# Designing an antibody Fv against a phage tail assembly chaperone

The binder covers a long, largely looped stretch near the target's N-terminus, where hydrophobic residues lead into an acidic turn, and a neighboring, mostly hydrophobic patch of helix and loop. The target is the phage tail assembly chaperone protein (E, or 41 or 14) of Aureimonas phyllosphaerae.

Target sequence: MRIDFTRTLQSINGVPLALEVNEDGTVKTPATLGSVATTAVMAPRVVNGETQAASGPEALRALSLSLRIYEATEPLEITAEDVVYLKERIAEHWTLPIVVGRAWQMLEGA

Starting design: VH: QVQLVQSGAEVKKPGASVKVSCKASGYTFTGYDMHWVRQAPGQGLEWIGKIDPGNDETHFNQKFEDRATLTVDRSTSTVYMELSSLRSEDTAVYYCAKITLLEEDYWGQGTTVTVSS VL: DIQMTQSPSSLSASVGDRVTITCRTSGNGTTVIAWYQQKPGKAPKLLIYNTDELEDAVPSRFSGSGSGTDYTLTISSLQPEDFATYYCQHYGSKSLTFGGGTKVEIK

Modelled complex:
């Protein structure tokens, strides 16, 4: 599947979501599928309020996928297994429906 | 479920110091800044400062920079705010808060600090 | 430091009225604004983040808008439970700034 990780996430009204701001409050980093995905896979998992250590294989998978996503400037070929993995990690990390919903739409080809 | 639970009310004399605690649970403590905000009686909200519990980096409202100290105990997931050289105008409710751009806000219940002679 | 000028400082309105509260930033470009509701004796409650996104469980009568230096919170049909003080908040990478607040009284 070819996925464009540079796409920006937008509010219901089409306002870009800001991931980071400069000190003056202007947008430094808009939320993109790539930034939302890499933040999620690189974050520690929390289960029942407890931080879980990543296994070596999972940490390597997360890092390898994140580096490919970070470096991509054009649509990136990823496997169906990686799409499922990204969707799972995004829904685990992000709690706001607008973030999860927009990211899942993009990962499903919308 | 994220919870921020603060220490109880304090009564202090001018010139003393106060140390308010904020115990966090339900999220990765070191992954998010903790903010401190106060509100004097009948007044608006005033940002004091923040701390990154992962690396102890702090930033303060210039008004408080000389008197406020923020510290963390990672083993108990607790942030401490200390305000020194107290004056009567420091009488306020003090809140800790987890505030982020694209995640939910969580606020502590508030700690009343009263400074009187 | 970025300053927030919030207006009005107070207002009185009837149930069903449309209420508009404004904030102006001292900055030079479009920023990200949050809006809070606070009832007496309670911590502030986030209503709106990222300028126009409603926080979970916030009624649709609340809306946020704005760009550049001018931002508004609108309550399309004021309800009795909307009696509160409202604050805008500006985000910096190292700091936060609150507006002075708007006390909304129901008549």
């Amino acid at each position: 599947m070819r996925i464009d990780f540079t796409r920006t996430l937008q509010s219901i009204n089409g306002v870009p979501l800001a991931l980071e701001v400069n000190e003056d409050g202007t947008v430094k980093t808009p939320a993109t599928l790539g930034s939302v995905a890499t933040t999620a896979v690189m974050a520690p998992r929390v289960v029942n309020g407890e931080t879980q250590a990543a296994s070596g294989p999972e940490a390597l998978r997360a890092l390898s996928l994140s580096l490919r996503i970070y470096e991509a400037t054009e649509p990136l070929e990823i496997t169906a297994e990686d799409v499922v993995y990204l969707k799972e990690r995004i829904a685990e990390h992000w709690t706001l429906p607008i973030v999860v919903g927009r990211a899942w739409q993009m990962l499903e080809g919308a | 479920q994220v919870q921020l639970v603060q220490s109880g009310a304090e009564v202090k004399k001018p010139g003393a110091s106060v140390k308010v605690s904020c115990k966090a649970s339900g999220y990765t403590f070191t992954g998010y800044d903790m903010h401190w905000v106060r509100q004097a009686p009948g007044q608006g909200l005033e940002w004091i400062g923040k701390i990154d519990p992962g690396n102890d980096e702090t930033h303060f409202n210039q008004k408080f920079e000389d008197r406020a100290t923020l510290t963390v105990d990672r083993s108990t997931s607790t942030v401490y705010m200390e305000l020194s050289s107290l004056r009567s105008e420091d009488t306020a409710v003090y809140y800790c808060a987890k505030i982020t751009l694209l995640e939910e806000d969580y606020w502590g219940q508030g700690t009343t600090v009263t400074v009187s002679s | 430091d970025i300053q927030m000028t919030q207006s009005p400082s107070s207002l009185s309105a009837s149930v069903g009225d449309r209420v508009t509260i404004t904030c102006r930033t001292s900055g030079n470009g479009t920023t990200v604004i949050a809006w809070y509701q606070q009832k007496p004796g309670k911590a502030p409650k986030l209503l709106i983040y990222n300028t126009d996104e409603l926080e979970d469980a916030v009624p649709s009568r609340f809306s946020g808008s704005g760009s550049g230096t001018d931002y508004t919170l609108t309550i399309s049909s004021l309800q009795p439970e909307d009696f509160a003080t409202y604050y805008c908040q500006h985000y910096g990478s190292k700091s936060l700034t609150f507006g002075g607040g708007t006390k909304v009284e129901i008549k």

All structures and outcomes here are computed predictions, untested by experiment. Binder residues carry the label VH or VL, unlabeled residues belong to the target, and numbering is sequential along each chain. Each round modifies the working design, the best so far.

Round 1. VL G29K replaces a CDR-L1 glycine that grazes Thr26. The ranking is essentially unchanged, so glycine stays. The lysine rests against Thr26, and VL Val32 gains a backbone hydrogen bond with Gly25, but these additions apparently count for little.

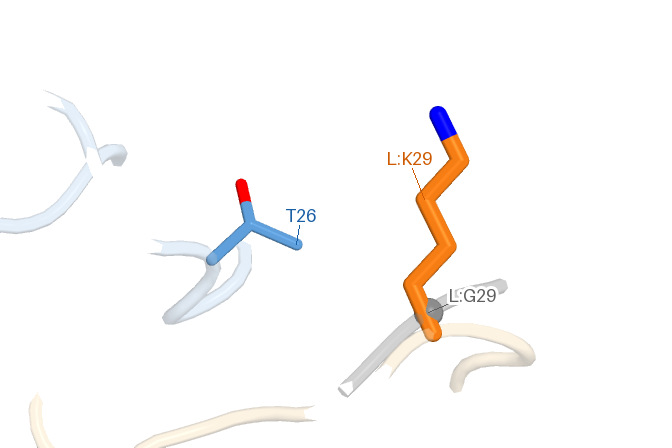
VL G29K beside Thr26, with the old residue gray, the new one orange and the target blue. Each close-up shows one of several predicted models, with close polar atoms joined by dashes; the text counts only contacts that most of the models share.

Round 2. VH L102T changes a CDR-H3 leucine lying against Leu17, Ala18 and Leu19, while VL Y49F changes a framework tyrosine touching Leu96. The pair ranks far worse and is dropped. The binder sits differently, with threonine just reaching Thr26 and Val27 and phenylalanine making no lasting contact. A small polar residue probably suits the leucine's hydrophobic site poorly, though neither replacement is isolated.

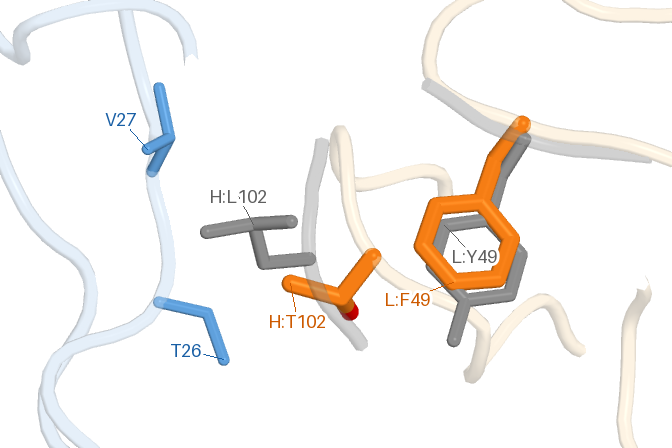
VH L102T and VL Y49F with Thr26 and Val27, the old binder overlaid on the new pose.

Round 3. VH L102F alone changes the same leucine on Leu17, Ala18 and Leu19. The result is a poorer predicted binder, and leucine stays. The ring reaches Trp94 and Val99 but leaves Leu17, while VL Asp52 loses Ser11 and Val15. The extra bulk may unsettle neighboring contacts, suggesting that shape matters as well as hydrophobicity.

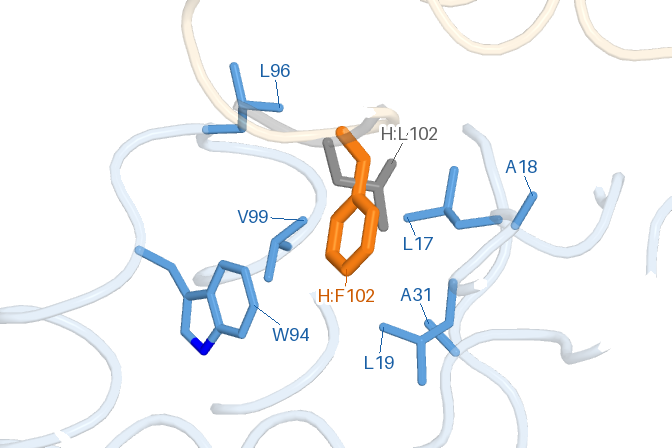
VH L102F among Leu17, Ala18, Leu19, Trp94 and Val99.

Round 4. VH E104M replaces a CDR-H3 glutamate that brushes Thr95 and Leu96, and VL G92R a CDR-L3 glycine near Val21, Asn22 and Glu23. The variant ranks about level and is set aside. Methionine meets Thr95, bonding to it through its own backbone, and arginine lies against Glu23 and Asp24. Hydrogen bonds lost by VL His90 and VL Ser93 may offset these gains.

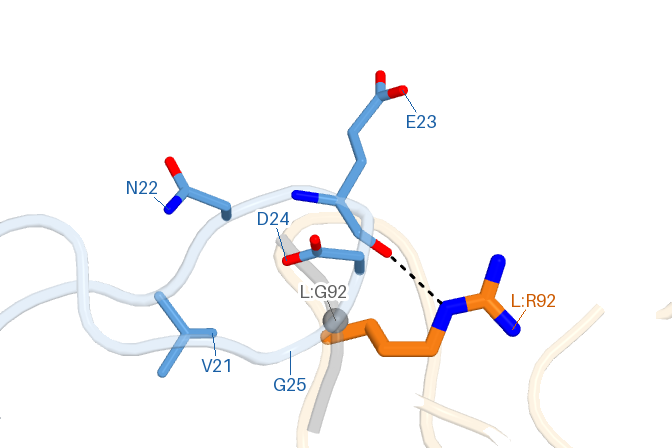
VL G92R beside the stretch from Val21 to Gly25.

Round 5. VH T28D alters a CDR-H1 threonine in faint contact with Pro44, Val46 and Thr51, and VL T31V a CDR-L1 threonine against Gly25 and Thr26. This ranks better and becomes the working design. Aspartate settles against Pro44 and valine keeps Gly25, while CDR-L3 trades some hydrogen bonds to Glu23 for packing along the turn. A closer fit may explain the gain, but either replacement could be responsible.

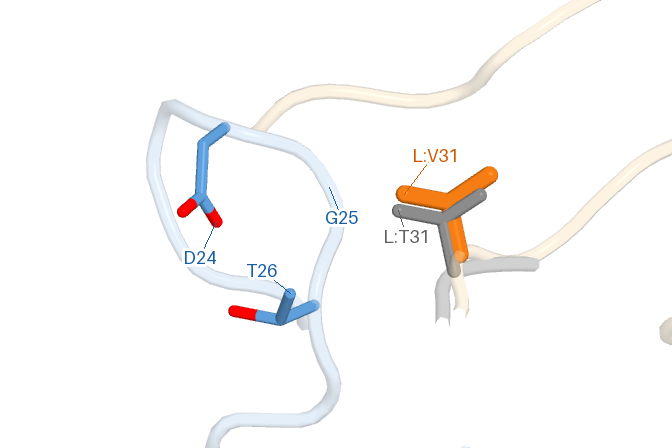
VL T31V with Asp24, Gly25 and Thr26.

Round 6. VH L102F, at the leucine on Leu17, Ala18 and Leu19, is paired with VL V32A, which shortens a CDR-L1 valine touching Val21. A far poorer predicted binder results, and both are discarded. No reliable binding arrangement emerges. Since phenylalanine alone costs less in round 3, trimming the contact with Val21 probably adds to the damage.

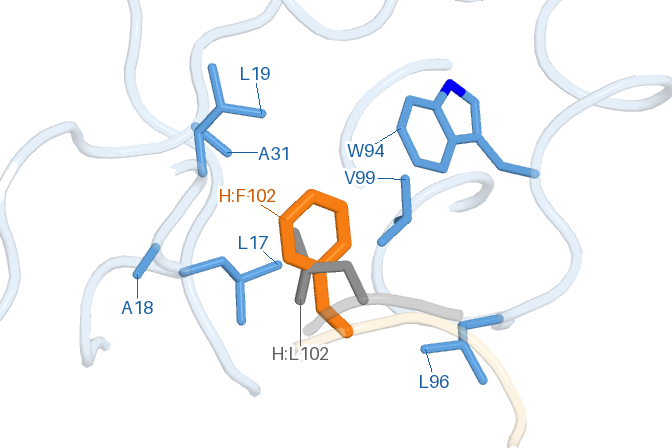
VH L102F with Leu17, Ala18, Leu19 and Trp94.

Round 7. VH L102W enlarges that same leucine, and VL D52W replaces a CDR-L2 aspartate that hydrogen-bonds to Ser11 and touches Val15. The design ranks far worse and is abandoned. Its placement on the target is uncertain, so new contacts cannot be read. Either tryptophan could crowd a site that fits a smaller residue.

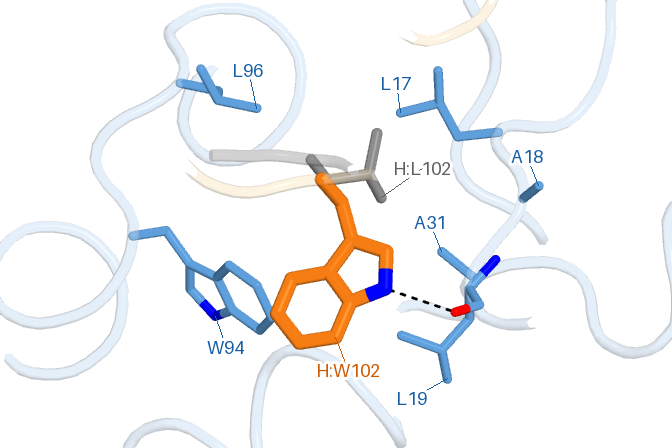
VH L102W with Leu17, Leu19, Trp94 and Leu96.

Round 8. VL D52N neutralizes the aspartate at Ser11 and Val15, while VL S93M replaces a CDR-L3 serine bonded to the backbones of Asn22 and Glu23. Together they rank far worse, so neither is kept. Asparagine only skims its neighbors, and VL Asn50 loses its bond to Pro16. Methionine retains the backbone bond with Asn22 but merely leans on Glu23, lacking a hydroxyl. Lost hydrogen bonds at either site are a plausible cause.

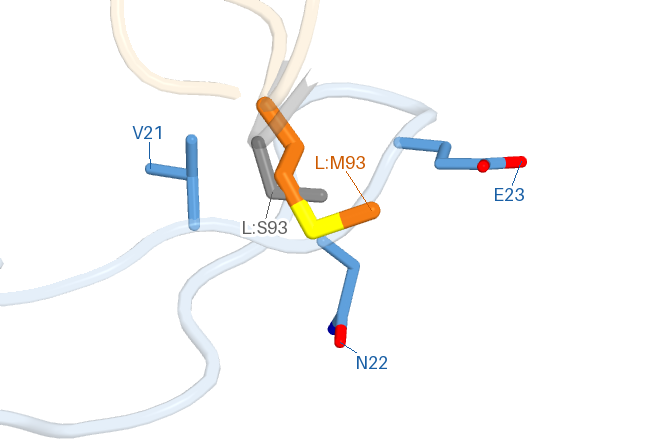
VL S93M beside Val21, Asn22 and Glu23.

Round 9. VH G26A changes a CDR-H1 glycine at the fringe of Val46 and Gly49, and VL Y49L the tyrosine now against Leu96 and Ile98. The ranking hardly moves, and the working design stands. Alanine touches Gly49, while leucine keeps Leu96 but not Ile98. Gains and losses elsewhere may cancel, and this hydrophobic site seems to tolerate an aliphatic side chain.

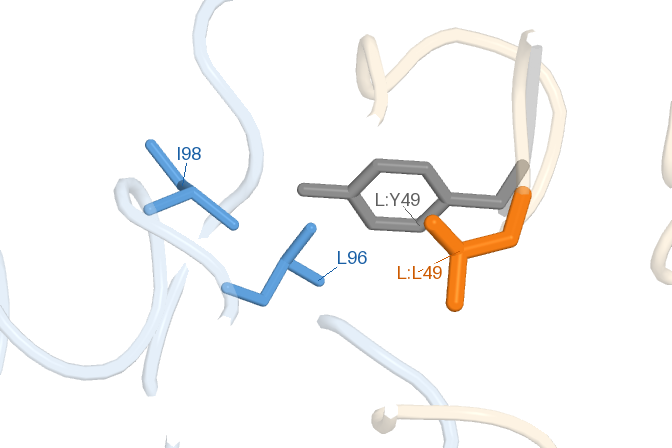
VL Y49L beside Leu96 and Ile98.

Round 10. VH Y27M replaces a CDR-H1 tyrosine that grazes Val46 and Gly49. VL N50D replaces a CDR-L2 asparagine that touches Leu17 and bonds to the backbones of Pro16 and Ala18. This is a far poorer predicted binder and is dropped. No dependable complex is modelled. Aspartate cannot donate hydrogen bonds to backbone carbonyls as asparagine can, a likely cause, although the VH replacement may contribute.

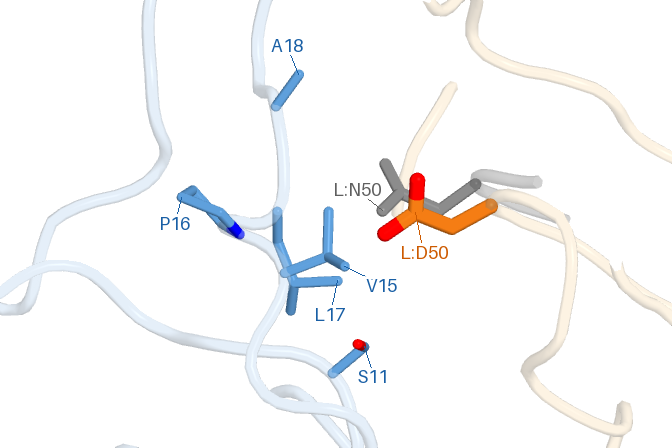
VL N50D with Pro16, Leu17 and Ala18.

Round 11. VH G26A returns alongside VH Y32Q, both in CDR-H1, where the glycine lightly touches Val46 and Gly49 and the tyrosine brushes His93. The combination ranks far worse and is not retained. Neither new residue holds a steady contact, and such small losses do not explain the result. Because the alanine is tolerated in round 9, suspicion falls on losing the tyrosine, which might support the loops.

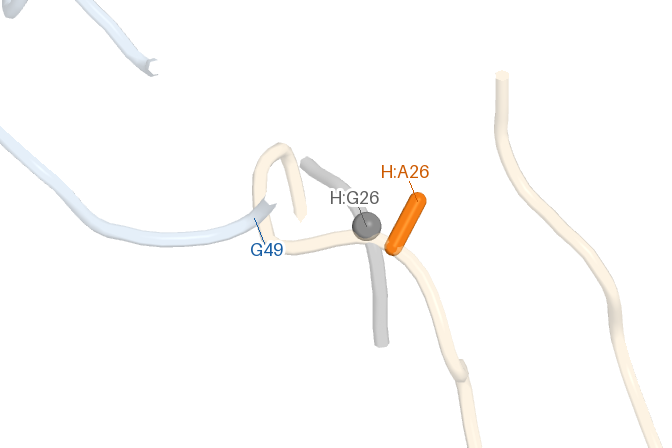
VH G26A with Gly49.

Round 12. VH E104R reverses the charge of the glutamate skimming Thr95 and Leu96, and VL Y49F removes the hydroxyl from the tyrosine on Leu96 and Ile98. The pair gives a better predicted binder and is carried forward. Arginine bonds to the Thr95 backbone and lies along Leu96, phenylalanine keeps both contacts, and VL Ser93 regains bonds to Glu23. Arginine's reach and hydrogen-bond donors plausibly help, though its effect is not isolated. The loss in round 2 now looks more attributable to VH L102T.

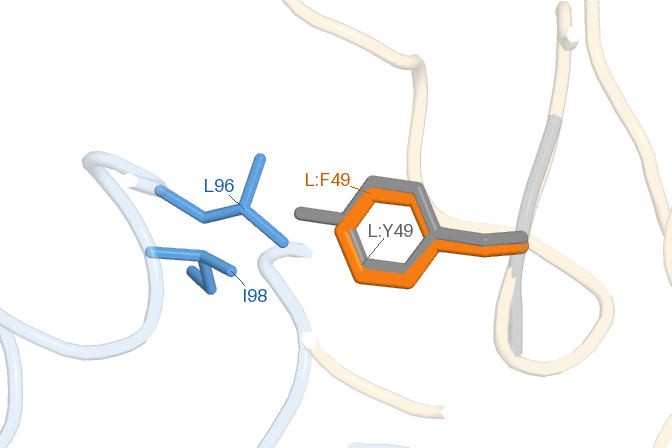
VL Y49F beside Leu96 and Ile98.

Round 13. VL T30S trims a CDR-L1 threonine that scarcely reaches Gly25 and Thr26. It ranks much the same, so threonine remains. VL Asp52 gains a bond to Asn13, but the serine stays just as peripheral, which probably explains why the methyl group matters little.

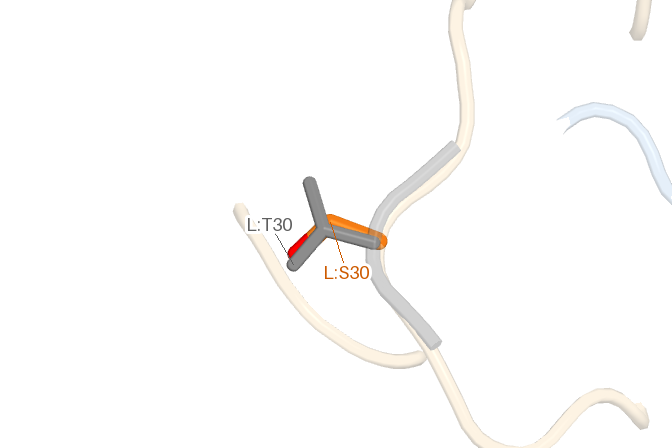
VL T30S, with no target residue close enough to draw.

Round 14. VH D28L replaces the aspartate now against Pro44 and Thr51, and VL D52N the aspartate at Ser11 and Val15. The variant ranks far worse and is discarded. Leucine keeps only Pro44, asparagine switches to a bond with Asn13, and bonds to Pro16, Glu23 and Thr95 are lost elsewhere. As in round 8, VL D52N accompanies loss of the Ser11 and Pro16 bonds, suggesting that aspartate helps position CDR-L2, though neither round tests it alone.

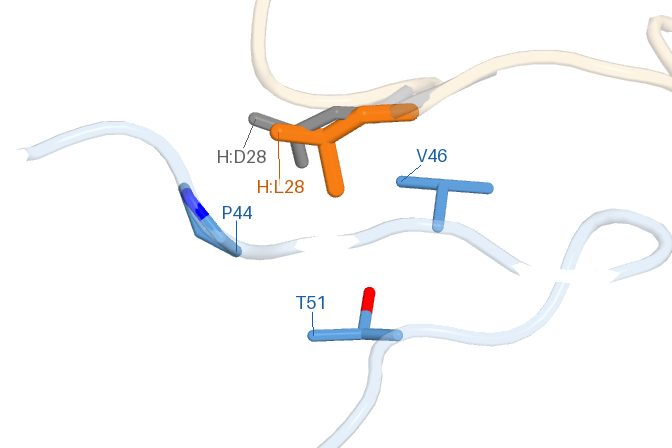
VH D28L with Pro44, Val46 and Thr51.

Round 15. VH E103M replaces a CDR-H3 glutamate resting on Trp94. This single replacement ranks better and joins the working design. Methionine covers both His93 and Trp94, VH Leu102 also reaches Trp94, and VL Asp52 adds a bond to Asn13. VH Arg104 shifts its bond from the backbone of Thr95 to the side chain. A flexible, nonpolar residue probably suits these aromatic rings better than a carboxylate, which is costly to shield from water.

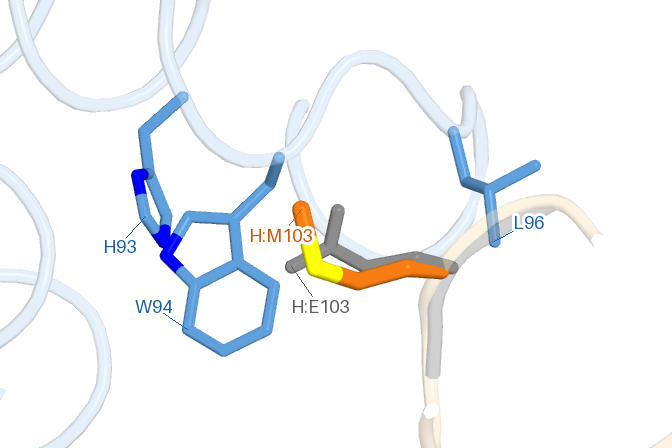
VH E103M with His93, Trp94 and Leu96.

Round 16. VH Y27H changes the tyrosine grazing Val46, and VL Y91W a CDR-L3 tyrosine in light contact with Val21, Asn22 and Gly25. The outcome is a far poorer predicted binder, and both tyrosines stay. The new rings remain marginal contacts, yet VH Arg104, VL Val32 and VL Ser93 each lose a hydrogen bond. The harm may be indirect, through altered loop shape.

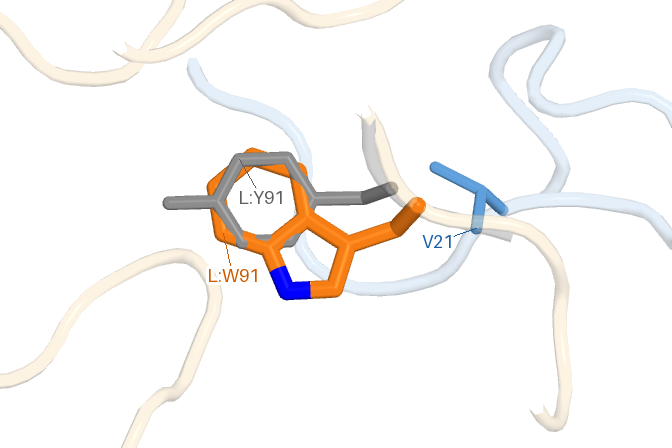
VL Y91W beside Val21.

The best design is that of round 15, carrying VH T28D, E103M and E104R with VL T31V and Y49F. It ranks far better than the start, and its interface is predicted with confidence.

Final design: VH: QVQLVQSGAEVKKPGASVKVSCKASGYDFTGYDMHWVRQAPGQGLEWIGKIDPGNDETHFNQKFEDRATLTVDRSTSTVYMELSSLRSEDTAVYYCAKITLLMRDYWGQGTTVTVSS VL: DIQMTQSPSSLSASVGDRVTITCRTSGNGTVVIAWYQQKPGKAPKLLIFNTDELEDAVPSRFSGSGSGTDYTLTISSLQPEDFATYYCQHYGSKSLTFGGGTKVEIK

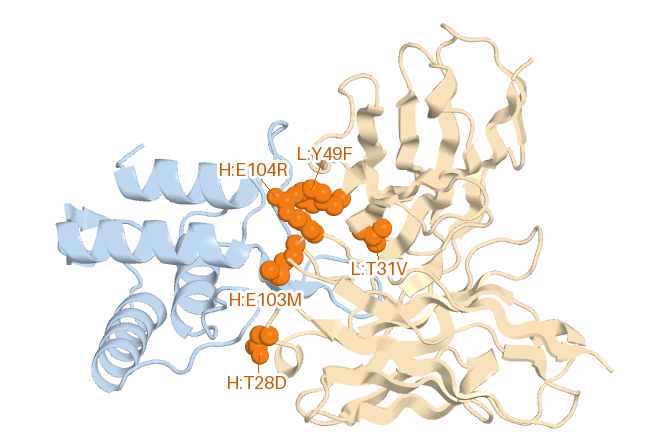
The final complex, with the target pale blue, the binder pale orange and side chains that differ from the start as orange spheres.

The predictions favor a CDR-H3 that bridges the target's hydrophobic surfaces: VH Leu101 on Glu20 and Val21, VH Leu102 between Leu17 to Leu19 and Trp94, and nonpolar VH Met103 on His93 and Trp94. Beside them, the long VH Arg104 bonds to Thr95, and a hydrophobic residue at VL 49 covers Leu96. At the edge, VH Asp28 meets Pro44.

Along the target's long loop, they favor short polar side chains: VL Asn50 for the Pro16 and Ala18 backbone, VL Asp52 for Ser11 and Asn13, and VL Ser93 and VL Ser95 for Glu23. VL His90 bonds to the Asp24 backbone, while VL Val31 and VL Val32 supply compact packing at Gly25 and Val21.

They disfavor aromatic bulk at VH 102, and probably a small polar residue there too. On the less certain evidence of paired replacements, they also argue against changing VL Asn50, VL Asp52 or VL Ser93, shrinking VL Val32, or treating the tyrosines at VH 27, VH 32 and VL 91 as dispensable because they touch the target so lightly.